The starting design is a 124-residue nanobody (VHH) directed at a type II toxin-antitoxin system VapC family toxin from Actinomycetota. All structures and binding effects here are inferred by computation rather than observed.

Target sequence: MLVIDASATTALCLAEDGFDLVSDTLVAPMLLRSEVLSALQGMQWRREIDPRLADIGVDRLLAAPVRLVRRLEVWRRARDVAQSLGWAKTYDAEYVALAQLHAVPLLTIDDRMRRRVESLIQVRTPSDLPR

Starting nanobody: QVQLVESGGGLVQAGDSLTLSCAASGRLSNILAYGWFRQHPGKEREFVASIFVFFGSKYYADSVKGRFTISRDDVKNMVYLQMNSLKPEDTAVYYCAAGVSFSSSSTSESVRYWGQGTQVTVSS

Folding the sequences together gives this model.
Amino acid sequence: MLVIDASATTALCLAEDGFDLVSDTLVAPMLLRSEVLSALQGMQWRREIDPRLADIGVDRLLAAPVRLVRRLEVWRRARDVAQSLGWAKTYDAEYVALAQLHAVPLLTIDDRMRRRVESLIQVRTPSDLPR
Amino acid sequence: QVQLVESGGGLVQAGDSLTLSCAASGRLSNILAYGWFRQHPGKEREFVASIFVFFGSKYYADSVKGRFTISRDDVKNMVYLQMNSLKPEDTAVYYCAAGVSFSSSSTSESVRYWGQGTQVTVSS
Repeated sequence: MLVIDASATTALCLAEDGFDLVSDTLVAPMLLRSEVLSALQGMQWRREIDPRLADIGVDRLLAAPVRLVRRLEVWRRARDVAQSLGWAKTYDAEYVALAQLHAVPLLTIDDRMRRRVESLIQVRTPSDLPR
Repeated sequence: QVQLVESGGGLVQAGDSLTLSCAASGRLSNILAYGWFRQHPGKEREFVASIFVFFGSKYYADSVKGRFTISRDDVKNMVYLQMNSLKPEDTAVYYCAAGVSFSSSSTSESVRYWGQGTQVTVSS
């Protein structure tokens, strides 16, 4: 089981093989869908992807094999995490909180996220995953 | 704001091997895929090979499967195409490509950044 963040999820939505690239059970906060949808829209707006690829990405997001967690305990812990790390916002802290609550690693491709949270949780990158 | 510079092209004989290199520079954080396309005289650019940056998956055109290998050095931001068992039909200008996603069905319209190209000529 891995917690997956928006960075890794966006990349998988745009990959030809999609979520077949990851065999682990994936979990995330409810926030994930909003963040990935926003990332795909932003990429299209900046012309980093065309509208056709963005539509494919959205379709894959809506079909993604990611278990979304709806626990209020995630939000309370996310605030504690954000306070302990000195963060003004709690959005990224929700992923950290979920990883702590399930005692599982966070999967990310965001190097800044990795550096900020690796003292609190295990972090995996795609290169760390078994085939 | 991404620059791609190819090198390693040249004239070789059928059956020879050749390695193409592509140096990537600039704002690479939004690049999710690198690839190689080629253009035969009088034809449109066609897909050759691609590599997905974070998951390492590789894709090849059917015409080059088993002969060509794409690879990447993420520390140096280099992309390589190892071309083995070269045929006269492989004669083309080879272009390094960067963007978000490339596949065996990809067209040149899916590419965001192009290199200037390097000529490969395979004589019989």

Residues are numbered sequentially along each chain, without an antibody numbering scheme. The binder's CDR2 loop lays aromatic rings on a nonpolar stretch of the target: Phe52 on Ala11 and Ala15, Phe54 on Ile109 and Pro126, and Phe55 among Leu12, Leu21, Val22 and Pro126. Binder Tyr59 meets the target's acidic Glu16 and Asp17. In CDR3, Val100 sits on another nonpolar patch, Ser101 hydrogen-bonds to the backbone of target Leu14, and Arg112 rests on target Glu48, which also hydrogen-bonds with Asn30 of CDR1. Each step modifies the best design so far, called the template.

Problem 1. Binder Ser57, in CDR2, only grazes target Asp17 and Leu21. Is the Ser57Tyr variant predicted to be a stronger binder?

Solution. No, it is predicted to be weaker, and the template stays. The variant cannot be placed reliably, so its contacts are unknown. A large ring may not fit where serine does.

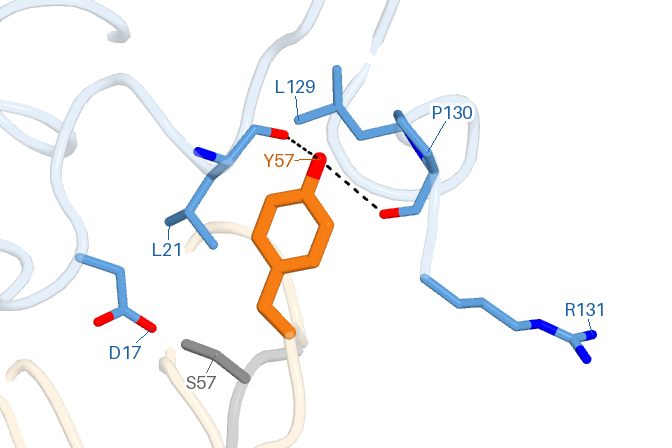
Ser57Tyr near target Asp17, Leu21 and Arg131, with the old side chain in gray, the new one in orange and target residues in blue. Dashes in these pictures mark polar contacts in a single prediction; the description keeps to bonds found in a majority of the models.

Problem 2. Binder Phe55 nestles among target Leu12, Leu21, Val22 and Pro126. If we introduce Phe55Ile, should we expect the binder to improve?

Solution. No, expect a decline. No dependable pose emerges. Isoleucine is still nonpolar, but its shorter, branched shape probably cannot span the patch as a flat ring does.

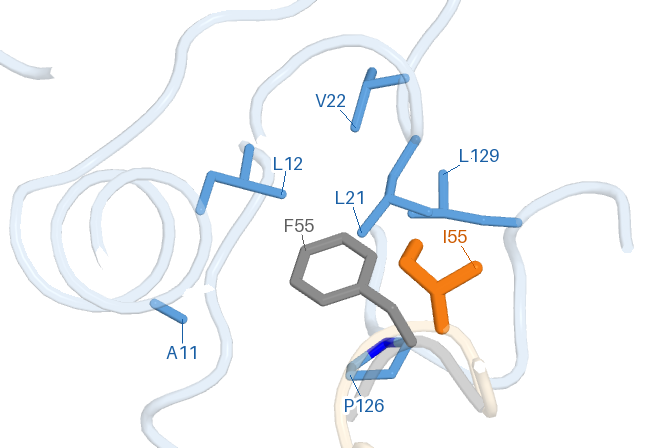
Phe55Ile with target Leu12, Leu21, Val22 and Pro126.

Problem 3. Phe55Tyr adds a hydroxyl to the binder ring that lies on that same nonpolar patch. Is this variant predicted to be the better binder?

Solution. No, it is predicted to be worse, and its placement is uncertain. A ring alone seems insufficient: the hydroxyl may crowd the site or lose its water without finding a hydrogen-bond partner.

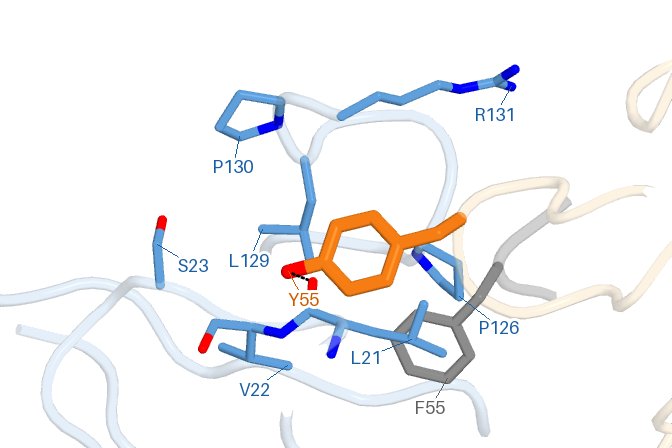
Phe55Tyr with target Leu21, Val22, Ser23 and Pro126.

Problem 4. In CDR3, Val100 contacts target Leu14, Met43, Ile49 and Leu53, while Ser103 brushes target Glu16. Is a variant with Val100Ile and Ser103Asn expected to bind more strongly?

Solution. No, weaker binding is expected, and neither substitution is kept. The new contacts cannot be read with confidence. Isoleucine might overfill a space that suits valine, but either change could be responsible.

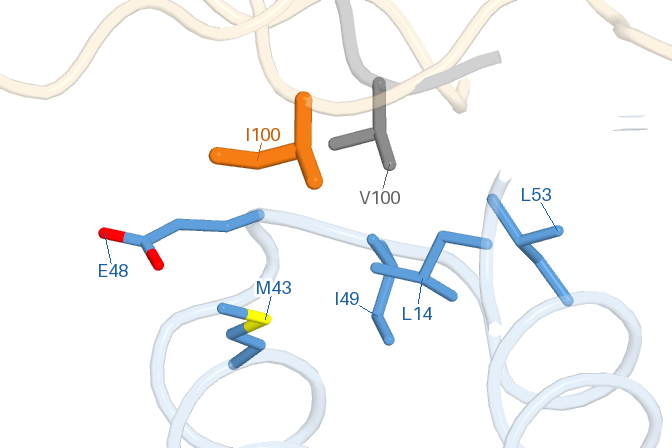
Val100Ile with target Leu14, Met43, Ile49 and Leu53.

Problem 5. Binder Phe55 covers the patch around target Leu21, and binder Arg112 leans on target Glu48. If we introduce Phe55Met and Arg112Asn, should we expect improvement?

Solution. No, expect a decline, with no clear binding arrangement. Flexible methionine replaces a rigid ring, and asparagine removes a positive charge beside an acidic residue. Both are plausible costs, which this step cannot separate.

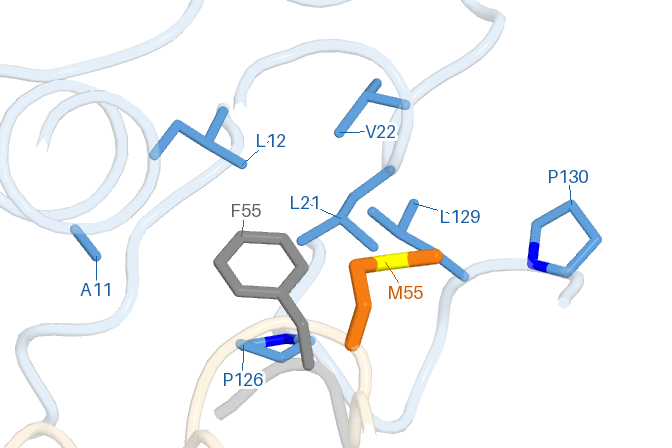
Phe55Met with target Leu12, Leu21, Val22 and Pro126.

Problem 6. Phe55Asn puts a small amide in place of the binder ring that touches target Leu12, Leu21, Val22 and Pro126. Is this variant predicted to be the better binder?

Solution. No, it is predicted to be worse, and its pose is unresolved. A polar group likely offers little to these hydrocarbon side chains. Taken together, the substitutions at position 55 suggest that both phenylalanine's shape and its nonpolar character matter.

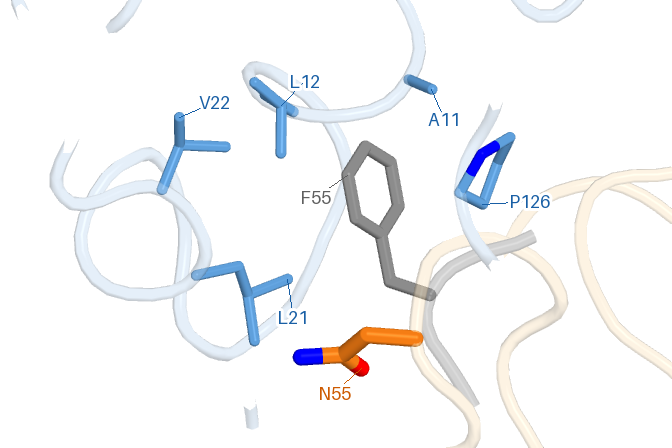
Phe55Asn with target Ala11, Leu12, Leu21, Val22 and Pro126.

Problem 7. Binder Ser103 makes only glancing contact with target Glu16. Is the Ser103Lys variant a stronger binder in the prediction?

Solution. No, it is predicted to be weaker. Lysine beside glutamate looks attractive, but there is no trustworthy pose to show a salt bridge or explain the loss. The loop may need a small residue here, which would also fit step 4.

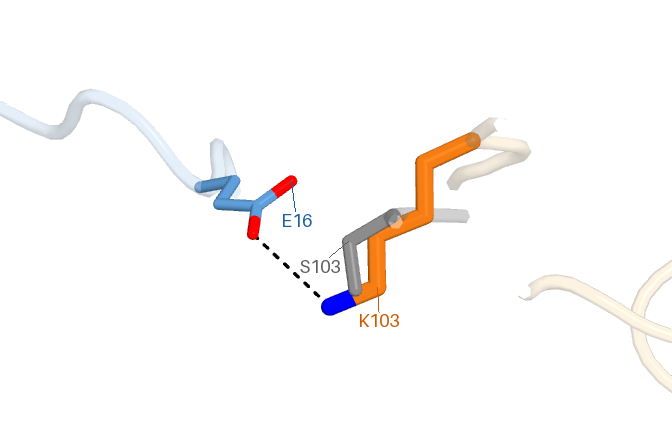
Ser103Lys beside target Glu16.

Problem 8. Binder Ser101 hydrogen-bonds to the backbone of target Leu14. If we introduce Ser101Asp, should we expect the binder to improve?

Solution. No, expect a large decline, so the starting design remains the template. The variant has no reliable placement. Aspartate probably disrupts a close-fitting hydrogen bond while forcing a negative charge near target leucines and Glu16.

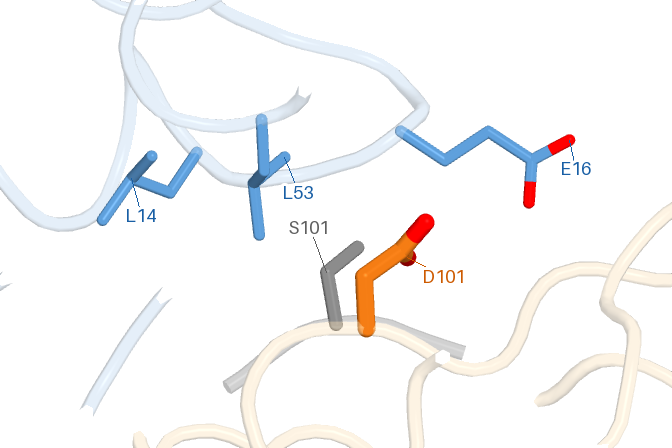
Ser101Asp laid onto the template's pose, with target Leu14, Glu16 and Leu53.

Problem 9. Binder Ser110, in CDR3, has no consistent contact with the target. Is the Ser110Asn variant predicted to be the better binder?

Solution. Yes, it is predicted to be better, and it becomes the template. Asn110 hydrogen-bonds to target Asp50, although binder Asn30 loses its hydrogen bond to target Glu48. The longer amide apparently reaches a partner that serine cannot.

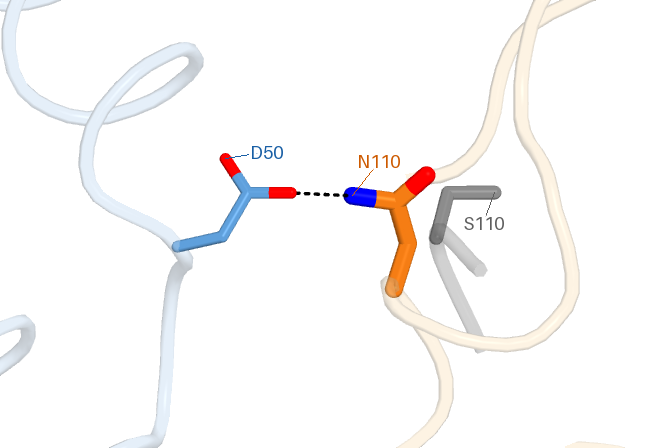
Ser110Asn beside target Asp50.

Problem 10. Binder Asn30 now only skims target Glu48. Is the Asn30Arg variant expected to be a stronger binder?

Solution. No, it is expected to bind about as well, and Asn30 stays. Arg30 forms a salt bridge with target Glu48 but approaches the like charge of target Arg46. Binder Val100 gains contact with target Met43, while binder Asn110 loses its bond to target Asp50. The gains and losses may cancel.

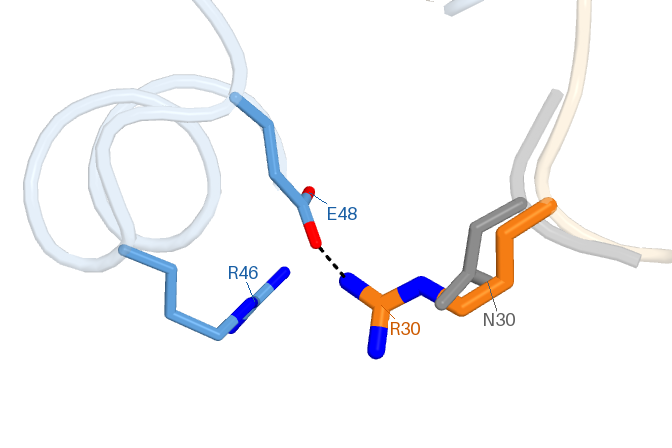
Asn30Arg with target Arg46 and Glu48.

Problem 11. Binder Phe54 lies on target Ile109 and Pro126, and binder Ser101 both touches target Leu14 and bonds to its backbone. If we introduce Phe54Asn and Ser101Trp, should we expect improvement?

Solution. No, expect a large decline, and both are discarded. No convincing pose is found. One substitution removes a nonpolar ring, and the other probably wedges a bulky one into a tight site, but their shares of the loss are unknown.

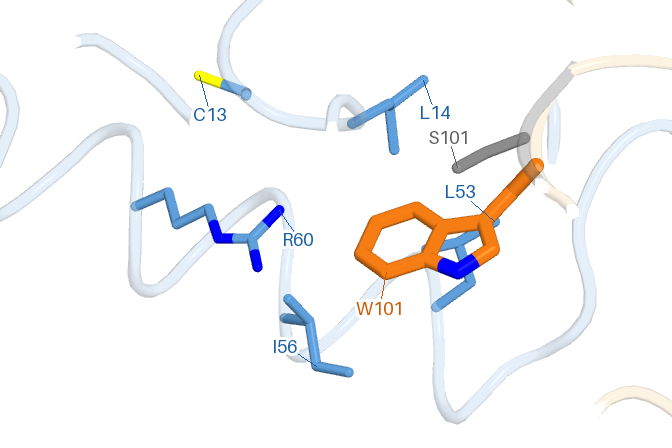
Ser101Trp laid onto the template's pose, with target Cys13, Leu14, Leu53, Ile56 and Arg60.

Problem 12. Binder Tyr59 rests against target Glu16 and Asp17 and hydrogen-bonds to the latter's backbone. Is the Tyr59Lys variant predicted to be the better binder?

Solution. No, it is predicted to be comparable, so Tyr59 remains. Lys59 still touches Glu16 and forms a salt bridge with Asp17. Binder Ser57 gains a hydrogen bond to target Asp17, while binder Ser103 loses contact with target Glu16. Charge pairing seems to replace what the tyrosine supplies without adding to it.

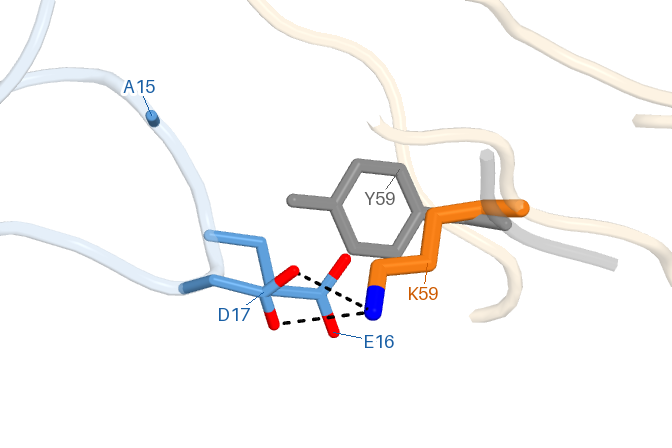
Tyr59Lys with target Ala15, Glu16 and Asp17.

Problem 13. Binder Leu32, in CDR1, touches target Ala11. Is the Leu32Trp variant predicted to be a stronger binder?

Solution. Yes, it is predicted to be stronger, and Trp32 joins Asn110 in the template. The new ring contacts target Thr10, Ala11, Met43 and Ile109, probably covering a largely nonpolar surface that leucine leaves underused. Binder Asn30 also settles against target Glu48 and regains its hydrogen bond, and binder Phe54 reaches target Ala11.

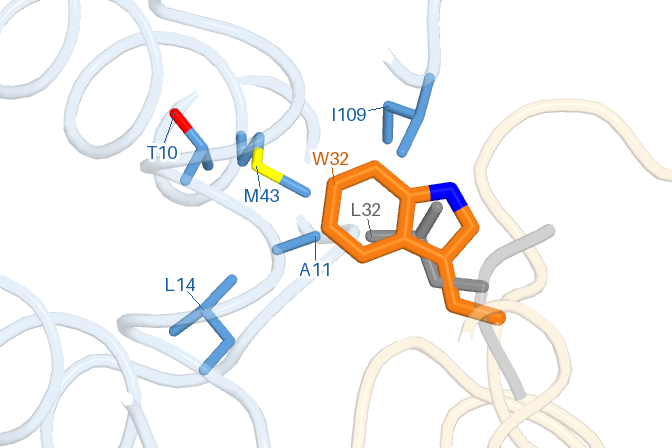
Leu32Trp with target Thr10, Ala11, Leu14, Met43 and Ile109.

Problem 14. Binder Ser57 still lies at the fringe of target Asp17 and Leu21. If we introduce Ser57Thr, should we expect the binder to improve?

Solution. No, expect no meaningful change, and Ser57 stays. Threonine touches the same residues just as lightly, and binder Phe54 loses contact with target Ala11. Alongside step 1, this suggests room for a methyl group but not for a large ring.

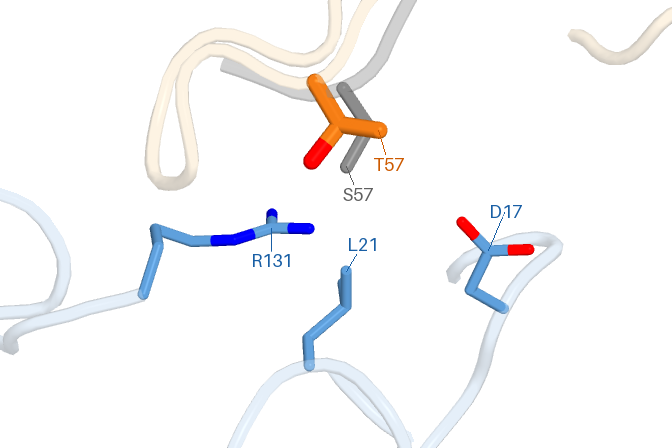
Ser57Thr with target Asp17, Leu21 and Arg131.

Problem 15. Binder Phe52 sits on target Ala11 and Ala15, while Ser108 in CDR3 has no lasting target contact. Is a variant with Phe52Tyr and Ser108Val predicted to be the better binder?

Solution. Yes, it is predicted to be better, and both substitutions are kept. Tyr52 touches only target Ala15, and Val108 still has no regular partner on the target. Binder Phe55 and Asn110 gain packing against target Val22 and Leu53 respectively, while binder Asn30 and Phe54 lose theirs against target Glu48 and Ala11. These mixed shifts do not clearly explain the gain, and neither substitution can be credited alone.

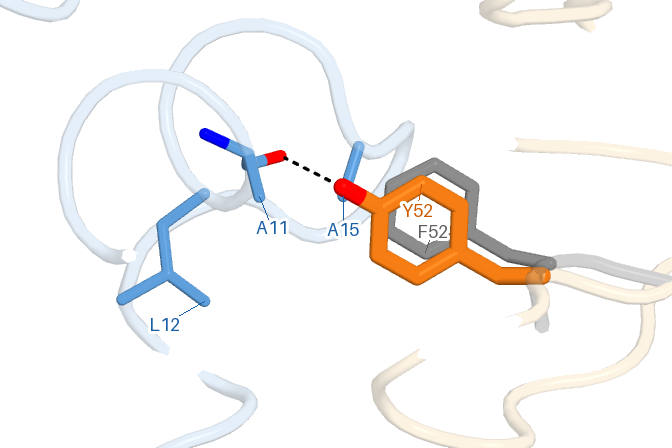
Phe52Tyr with target Ala11, Leu12 and Ala15.

The best design overall carries Leu32Trp, Phe52Tyr, Ser108Val and Ser110Asn. It is predicted to be a far better binder than the start, with moderate confidence in its modelled interface.

Final nanobody: QVQLVESGGGLVQAGDSLTLSCAASGRLSNIWAYGWFRQHPGKEREFVASIYVFFGSKYYADSVKGRFTISRDDVKNMVYLQMNSLKPEDTAVYYCAAGVSFSSSSTVENVRYWGQGTQVTVSS

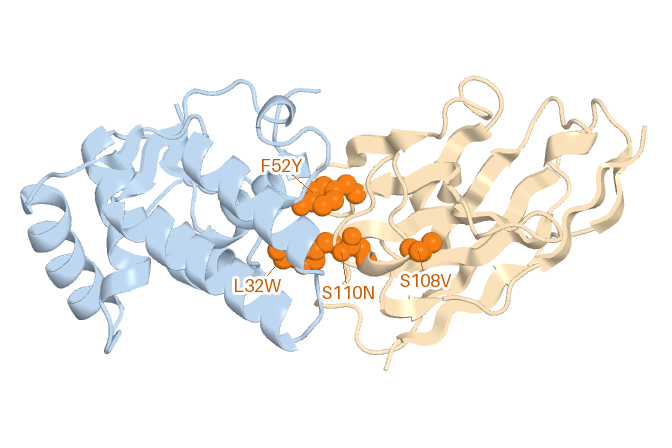
The whole final complex, with the target in pale blue, the binder in pale orange and the side chains that differ from the start as orange spheres.

Against this target, the predictions favor broad aromatic side chains on the nonpolar surface. Binder position 32 benefits from tryptophan reaching target Thr10, Ala11, Met43 and Ile109, and position 55 prefers phenylalanine among target Leu12, Leu21, Val22 and Pro126. Binder Phe54 covers target Ile109 and Pro126, Val100 now rests on target Glu48 and Ile49, and Arg112 also meets Glu48, though none of these is varied alone. Likewise, binder Tyr52 and Val108 are supported only as a pair.

Among the binder's polar residues, the predictions favor a small Ser101 bonded to the backbone of target Leu14 and an Asn110 that reaches the backbone of target Asp50. Facing target Glu16 and Asp17, position 59 accepts tyrosine or lysine, and binder Ser104 adds a hydrogen bond to Glu16. New salt bridges from positions 30 and 59 bring no net predicted gain. The changes to avoid, on these predictions, are replacing Phe55, putting a large side chain at 57 or 103, and above all introducing negative charge, or probably bulk, at 101.